The target is a gamma-butyrobetaine hydroxylase-like N-terminal domain-containing protein from Halomonas, and the sequence used here may be just one domain of it. The binding site is mostly helical, with some strand and loop residues. The binder is a 118-residue nanobody, numbered sequentially rather than by an antibody scheme. All structures and binding effects below are computed, not measured, and may be mistaken.

Target sequence: MTAIANSREHLRHTIAPPDGVHLNRRTREVEIRWPDGRTDRLACLTLRAACACSSCLHAKRSGRLALYDADITVVNAKPFGVSGLQLFFSDGHSRGVFPWAYLRELGGAE

Starting binder: QVKLEESGGGLVQAGGSLRLSCAASGSVSRILLLGWFRQAPGKEREFVADIGRYFPSIYYADSVKGRFTIYRDNYKNTVYLQMNSLKPEDTAVYYCNAILIIGYPSYWGQGTQVTVSS

Computed backbone of the complex, before any changes:
Amino acid sequence: MTAIANSREHLRHTIAPPDGVHLNRRTREVEIRWPDGRTDRLACLTLRAACACSSCLHAKRSGRLALYDADITVVNAKPFGVSGLQLFFSDGHSRGVFPWAYLRELGGAE
Amino acid sequence: QVKLEESGGGLVQAGGSLRLSCAASGSVSRILLLGWFRQAPGKEREFVADIGRYFPSIYYADSVKGRFTIYRDNYKNTVYLQMNSLKPEDTAVYYCNAILIIGYPSYWGQGTQVTVSS
Repeated sequence: MTAIANSREHLRHTIAPPDGVHLNRRTREVEIRWPDGRTDRLACLTLRAACACSSCLHAKRSGRLALYDADITVVNAKPFGVSGLQLFFSDGHSRGVFPWAYLRELGGAE
Repeated sequence: QVKLEESGGGLVQAGGSLRLSCAASGSVSRILLLGWFRQAPGKEREFVADIGRYFPSIYYADSVKGRFTIYRDNYKNTVYLQMNSLKPEDTAVYYCNAILIIGYPSYWGQGTQVTVSS
């Protein structure tokens, strides 16, 4: 067994893509169906607040409070290679690439 | 749950060097960002540096870039902050911080005092 922290970090980065992703406009959720049978429904507001792109991280590292509209939605989602999902938000923010492992952690935080 | 224990603070003359350590325990495999903030008396807590699981992986505040180096030892689940060319304005309590999910409460250590005398 390789070094546990490095192996788990690598494995989380390479977690297999979900079987399906559905954008539910009525509930403002992104539904993710995972290969192990688990389904997560992630609020679009939760996803927007959890964006880890460079500009969002810069704001959080600077201690700024970001406020988002409660009715924010994900208007499009595209695979980003084999590593994650790019989300396009209704406020025009589209730089957010969410690694599959990070999306799975978000689903477990309910 | 994540626990963070800082060490390595102390008194050092300006121009000197110091290495801080932060040992993480608990759900360490879930940590997205592990790093350092600092707070000088009467000032707001400010970001210093962090190391991430995904790209890009290392960031520094402009005020420390080129003088401080963050690195980790995954065997010990420990992050280090090597602080060189220290200035009196670096005097602060340095806090280790672990973020698992952006937007959720993060985990903080107790802090370690760094004092840089002129």

At the start, binder R30 in CDR1 forms a salt bridge with target E105, and binder D50 in CDR2 forms one with target R61. In CDR3, binder I101 lies against target E105 and L106. Every swap is made in the binder, and each variant is built on and compared with the incumbent, the best design so far.

Problem: Does P56D confer improved recognition of the target?

Solution: Yes, predicted recognition improves, and this variant becomes the incumbent. Neither proline nor aspartate makes a steady contact from this CDR2 position, but the pose shifts and binder F55 gains contact with target A52. Removing proline's backbone constraint may let the loop settle differently.

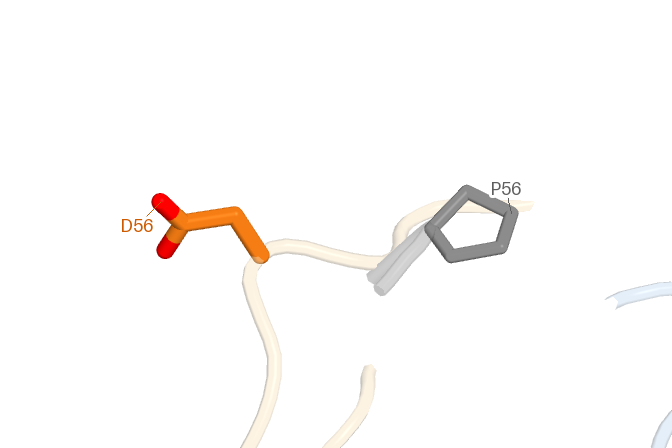
P56D, with the old binder laid onto the new pose and no target residue near enough to draw; close-ups show old side chains in gray, new ones in orange and target residues in blue. Dashes in these pictures mark polar contacts in a single prediction; the description keeps to bonds found in a majority of the models.

Problem: How would I102L change the binder's engagement with the target?

Solution: It strengthens modelled engagement and is kept. Both side chains rest against target A49 and A50 from CDR3, so the contacts alone do not explain the gain. The pose shifts, and leucine, branching farther from the backbone, may fit these small alanines better.

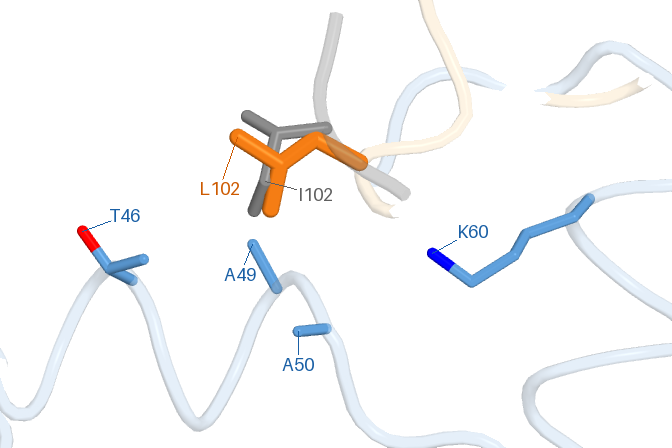
I102L with target T46, A49, A50 and K60.

Problem: Is the L100H + I101M + S106Q variant expected to bind less well than the incumbent?

Solution: No; better binding is predicted, and all three CDR3 swaps carry forward. Binder M101 retains isoleucine's contacts with target Y102, E105 and L106 and adds a backbone hydrogen bond to Y102. Binder positions 100 and 106 had no steady contact, but H100 now grazes target K60 and the longer Q106 hydrogen-bonds to its backbone. Binder R30 also gains a hydrogen bond to the backbone of target G108. The new bonds may help, though no single swap can take the credit.

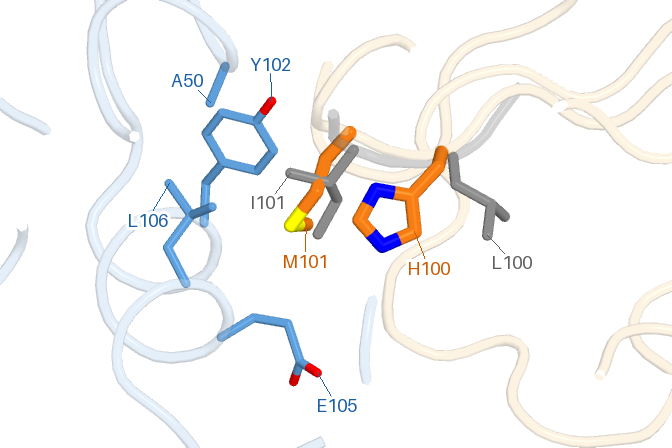
I101M and L100H with target A50, Y102, E105 and L106.

Problem: Is complex formation favoured or disfavoured by L32Q + Y54F + I99L?

Solution: Strongly disfavoured in the prediction, so the incumbent stays. In CDR1, binder L32 lies among target A52, L57, K60 and Y102, and glutamine there adds hydrogen bonds to K60, Y102 and the backbone of A50 and C51. Binder F54 and L99 keep their predecessors' contacts. However, the pose shifts, and binder S29 and R30 lose hydrogen bonds to target E105. The new bonds may not repay that loss or the burial of a polar amide.

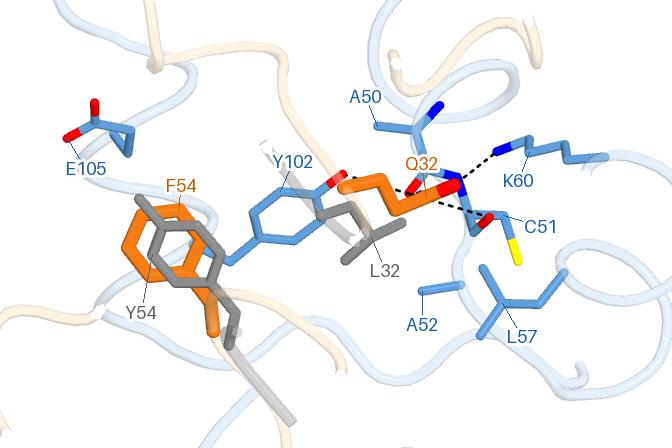
L32Q and Y54F with target A50, C51, A52, L57, K60, Y102 and E105.

Problem: Would the L33H variant hurt the binder's grip on the target?

Solution: Yes, it is predicted to weaken binding and is dropped. Histidine still meets target L57 from CDR1, but neighbouring binder L32 loses its contact with L57, while binder Y59 gains one. A polar ring is probably a poorer partner than leucine for this hydrophobic side chain.

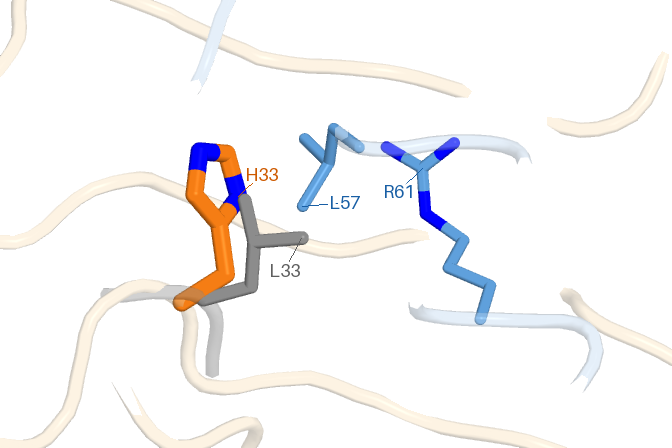
L33H with target L57 and R61.

Problem: Does Y54R + L102H confer improved recognition of the target?

Solution: No, predicted recognition worsens sharply, and the incumbent stands. In CDR2, binder Y54 lies against target A101, Y102 and E105, whereas arginine gives up A101 and forms a salt bridge with E105. Binder H102 keeps target A49 but loses A50. The pose shifts, and binder S29 and R30 lose hydrogen bonds to target E105, suggesting that the new bridge comes at the expense of existing contacts.

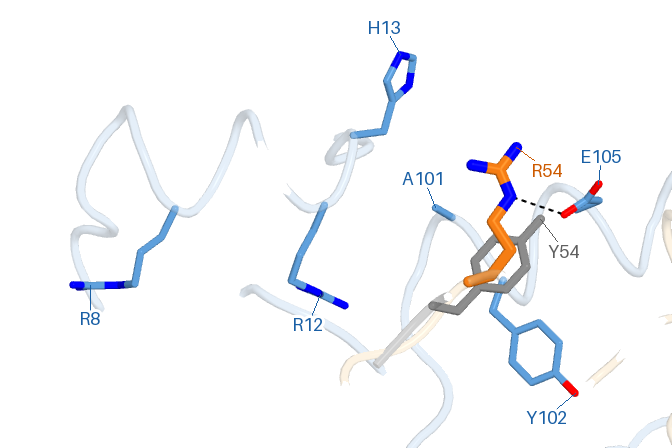
Y54R with target R8, R12, H13, A101, Y102 and E105.

Problem: How would D56L change the binder's engagement with the target?

Solution: It weakens predicted engagement and is discarded. In the incumbent's present pose, binder D56 forms a salt bridge with target R12. Leucine makes no steady contact, and binder F55 loses touch with target Y102. The negative charge appears useful beside this arginine.

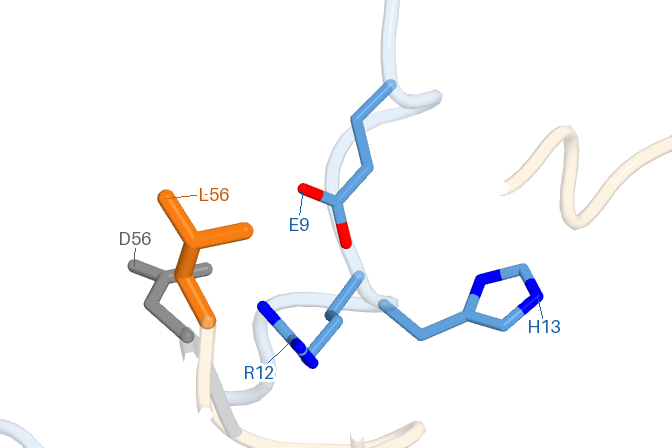
D56L with target E9, R12 and H13.

Problem: Is the G52A + R53L variant expected to bind less well than the incumbent?

Solution: No; better binding is expected, and this CDR2 pair joins the incumbent. Binder R53 sat near target R8, positive against positive, while leucine makes no steady contact. Binder A52 brushes target L57, which glycine did not reach. Relief of repulsion is a plausible cause, but alanine may also help by steadying the loop.

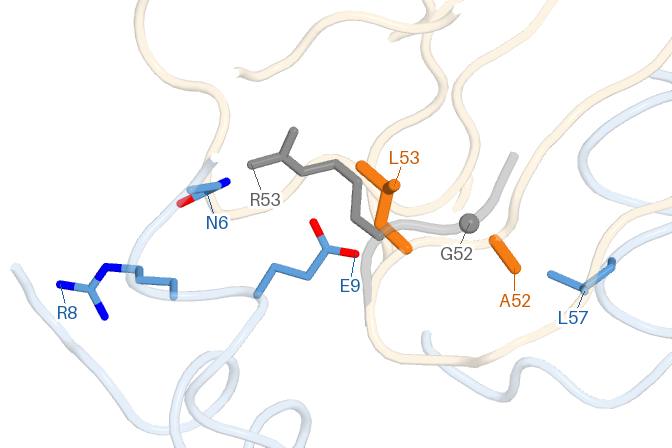
R53L and G52A with target N6, R8, E9 and L57.

Problem: Is complex formation favoured or disfavoured by R30I + Y54G + Y59S?

Solution: Heavily disfavoured, as computed, and nothing is kept. Binder R30 had a salt bridge with target E105 and hydrogen bonds to the backbone of E105, L106 and G108; isoleucine only skims target A109. Binder G54 loses tyrosine's contacts with target A101, Y102 and E105. In CDR2, binder S59 hardly reaches target R61, where tyrosine rested. Each loss could contribute.

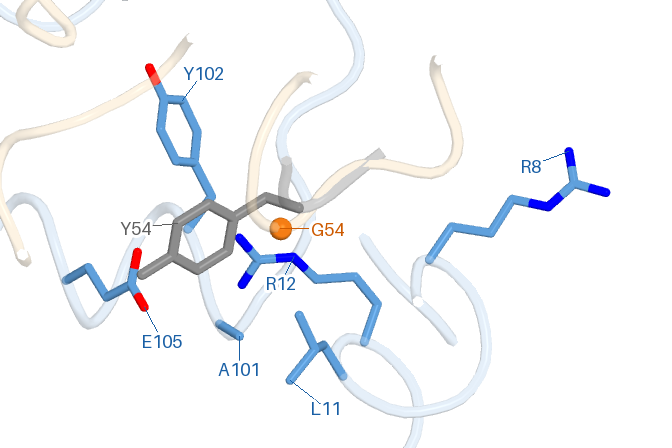
Y54G with target R8, L11, R12, A101, Y102 and E105.

Problem: Would the S29T + F55Y variant hurt the binder's grip on the target?

Solution: No, predicted binding holds about steady, which leaves the incumbent in place. In CDR1, threonine preserves serine's hydrogen bond to target E105. Binder Y55 keeps phenylalanine's contacts with target A52, P99 and Y102 and adds a hydrogen bond to the backbone of V97. That bond may only offset the water the hydroxyl must shed.

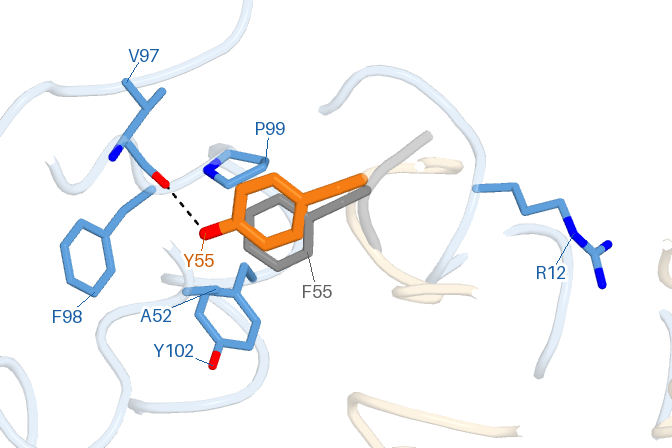
F55Y with target R12, A52, V97, F98, P99 and Y102.

Problem: Does L32S + F55E + Y59E confer improved recognition of the target?

Solution: No, modelled recognition worsens, and the variant is set aside. Binder S32 keeps only faint contact with target L57 and Y102. Binder E55 retains target A52 but loses P99 and Y102, and binder E59 lies against target R61 without forming a salt bridge. Binder R30 gains a bridge to target E110, apparently too little to replace the lost hydrophobic contact.

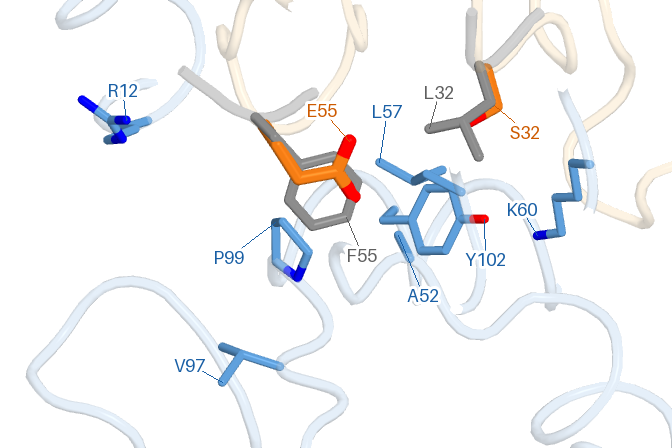
F55E and L32S with target R12, A52, L57, K60, V97, P99 and Y102.

Problem: How would D50I + Y54R + F55Y change the binder's engagement with the target?

Solution: It greatly weakens predicted engagement, and the incumbent remains. The variant cannot be placed reliably on the target, so its contacts are unknown. Isoleucine cannot form binder D50's salt bridge with target R61, and arginine removes the ring of binder Y54. These are likelier causes than F55Y, which was tolerated alongside S29T.

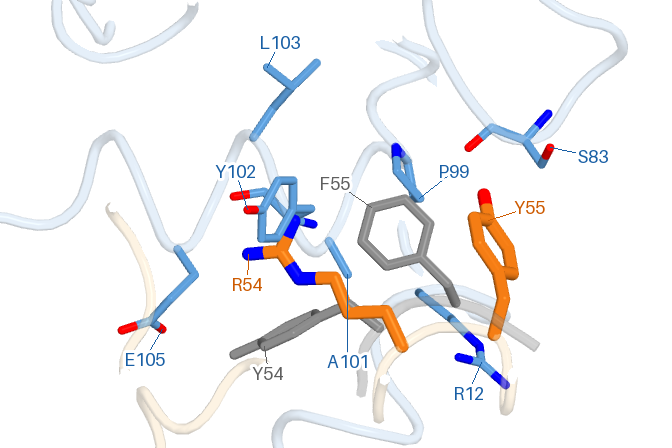
Y54R and F55Y, with the variant laid onto the earlier design's pose, beside target R12, S83, P99, A101, Y102, L103 and E105.

Problem: Is the Y59F variant expected to bind less well than the incumbent?

Solution: No, comparable binding is predicted, and tyrosine stays. Both rings lie against target R61. Aromatic faces pair well with arginine, and the hydroxyl seems dispensable here.

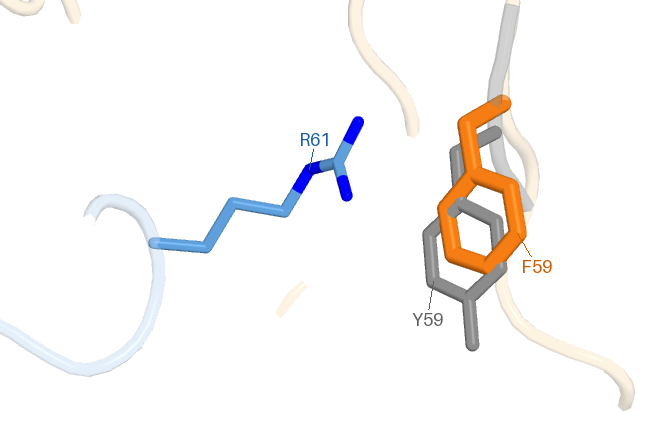
Y59F with target R61.

Problem: Is complex formation favoured or disfavoured by F55L + Y104L?

Solution: Neither; predicted formation is about the same, and the incumbent is unchanged. Binder L55 keeps target A52 and P99 but loses Y102. In CDR3, binder L104 meets target L65 more fully than tyrosine did. The changes may cancel, or both may matter little.

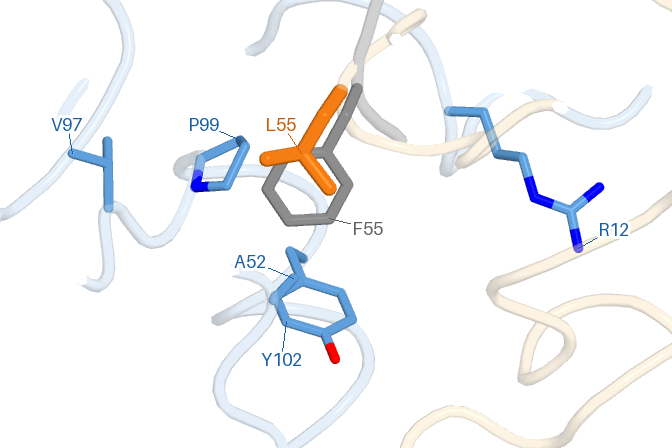
F55L with target R12, A52, V97, P99 and Y102.

Problem: Would the S29K variant hurt the binder's grip on the target?

Solution: No, computed binding stays roughly level, and the swap is not adopted. Lysine gives up serine's hydrogen bond and rests against target E105 without forming a salt bridge. That hydrogen bond therefore looks replaceable.

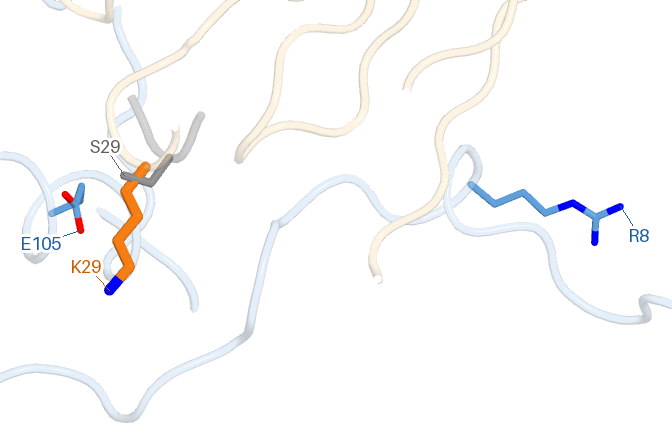
S29K with target R8 and E105.

Problem: Does S29P + Y54R confer improved recognition of the target?

Solution: No, predicted recognition worsens, and neither swap is kept. Binder P29 loses the hydrogen bond to target E105. Binder R54 trades tyrosine's broad contact for a salt bridge with E105, while binder R30 loses its own. The arginines may compete for this glutamate, though proline could also disturb CDR1.

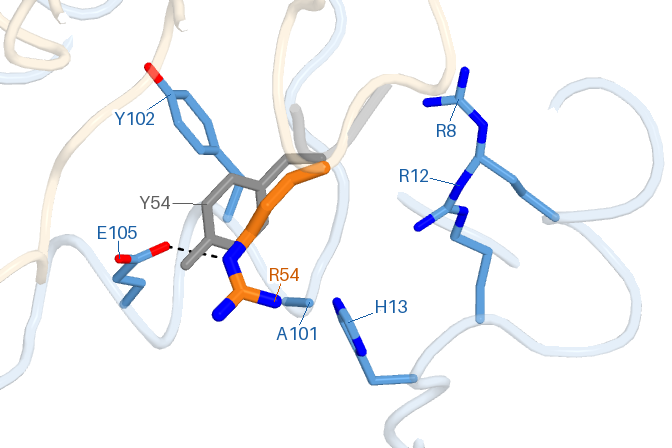
Y54R with target R8, R12, H13, A101, Y102 and E105.

Problem: How would Y59R + M101L + Y104T change the binder's engagement with the target?

Solution: It weakens modelled engagement severely, so the incumbent holds. Binder R59 puts a positive charge against target R61. Binder L101 keeps target Y102 and L106 but loses methionine's contact with E105, while binder T104, like tyrosine, only grazes target L65. Repulsion is a likely contributor, although it is not isolated.

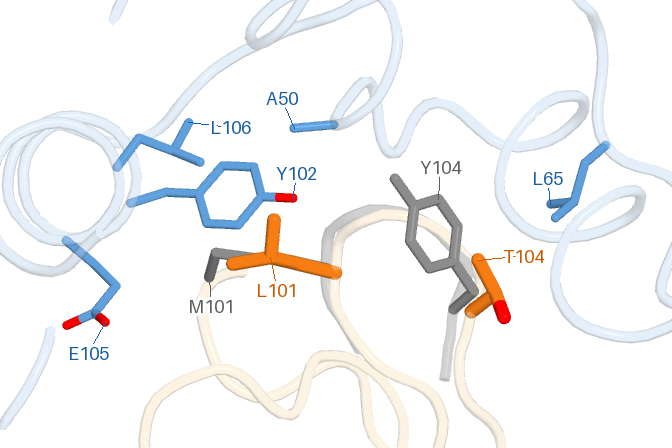
M101L and Y104T with target A50, L65, Y102, E105 and L106.

Problem: Is the Y59D + I99A + Q106D variant expected to bind less well than the incumbent?

Solution: Yes, much weaker binding is predicted, and the variant is dropped. Binder D59 gains a salt bridge with target R61, but CDR3 lets go of target K60 as I99's contact and Q106's hydrogen bond both vanish. The pose shifts, and binder L102 leaves target A49 and A50. The loosened CDR3 probably outweighs the new charge pair.

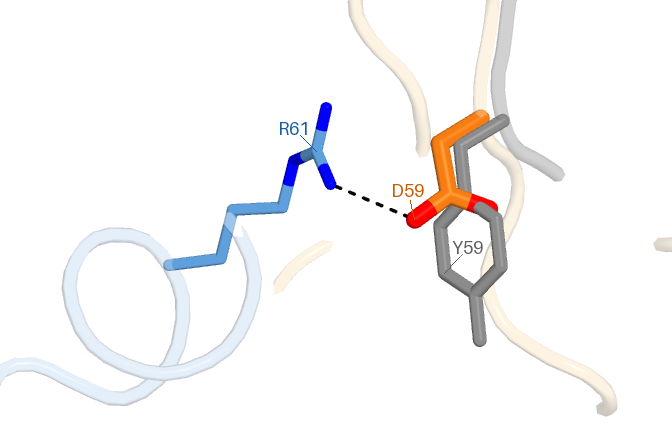
Y59D with target R61.

Problem: Is complex formation favoured or disfavoured by S29Y + Y54T + F55V?

Solution: Disfavoured in the prediction, and the incumbent is retained. Binder Y29 spreads over target E105, G108 and E110. Binder T54 hydrogen-bonds to target E105 but loses A101, and binder V55 loses target Y102. Binder R30's salt bridge with E105 also disappears. The larger residue in CDR1 apparently cannot make up for these losses.

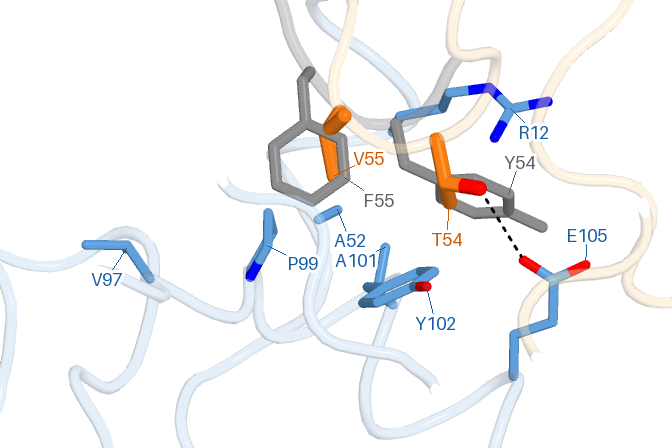
Y54T and F55V with target R12, A52, V97, P99, A101, Y102 and E105.

The best design overall carries G52A + R53L + P56D + L100H + I101M + I102L + S106Q. It is predicted to bind far better than the starting nanobody, and its interface is modelled with confidence.

Final binder: QVKLEESGGGLVQAGGSLRLSCAASGSVSRILLLGWFRQAPGKEREFVADIALYFDSIYYADSVKGRFTIYRDNYKNTVYLQMNSLKPEDTAVYYCNAIHMLGYPQYWGQGTQVTVSS

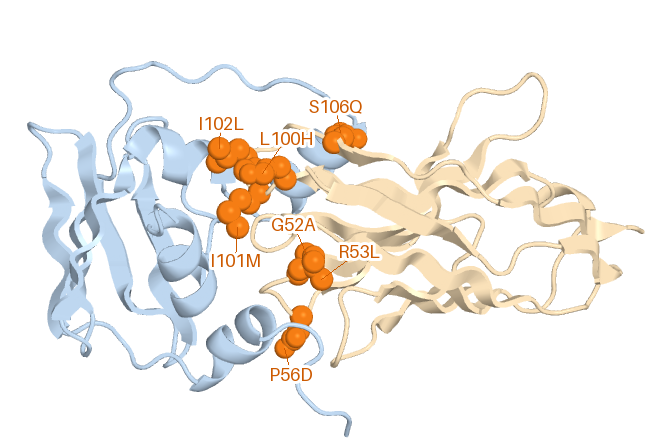
The whole final complex, with the target in pale blue, the binder in pale orange and side chains that differ from the start as orange spheres.

For this target, the predictions favour a hydrophobic centre. Binder L32 and L33 cover target L57, binder L102 covers target A49 and A50, and binder M101 lies against target Y102, E105 and L106. Binder Y54 sits against target A101, Y102 and E105, and every variant that replaces it fares worse, though always with other swaps present. Binder position 55 seems to accept a ring or a leucine beside target A52 and P99.

Around that centre, the predictions favour matched charges: binder R30 with target E105, binder D50 with target R61, and binder D56 with target R12. Binder position 59 suits an aromatic ring against target R61, and binder I99 and Q106 hold target K60. Binder position 29 is more forgiving, tolerating serine, threonine or lysine.

The predictions argue against positive charge at binder positions 53 and 59, which face target arginines, and against polar residues at binder positions 32, 33 and 102, although of these positions only 33 is changed to such a residue on its own. They also caution against adding a hydrogen bond or salt bridge at the cost of hydrophobic contact or of R30's hold on the target.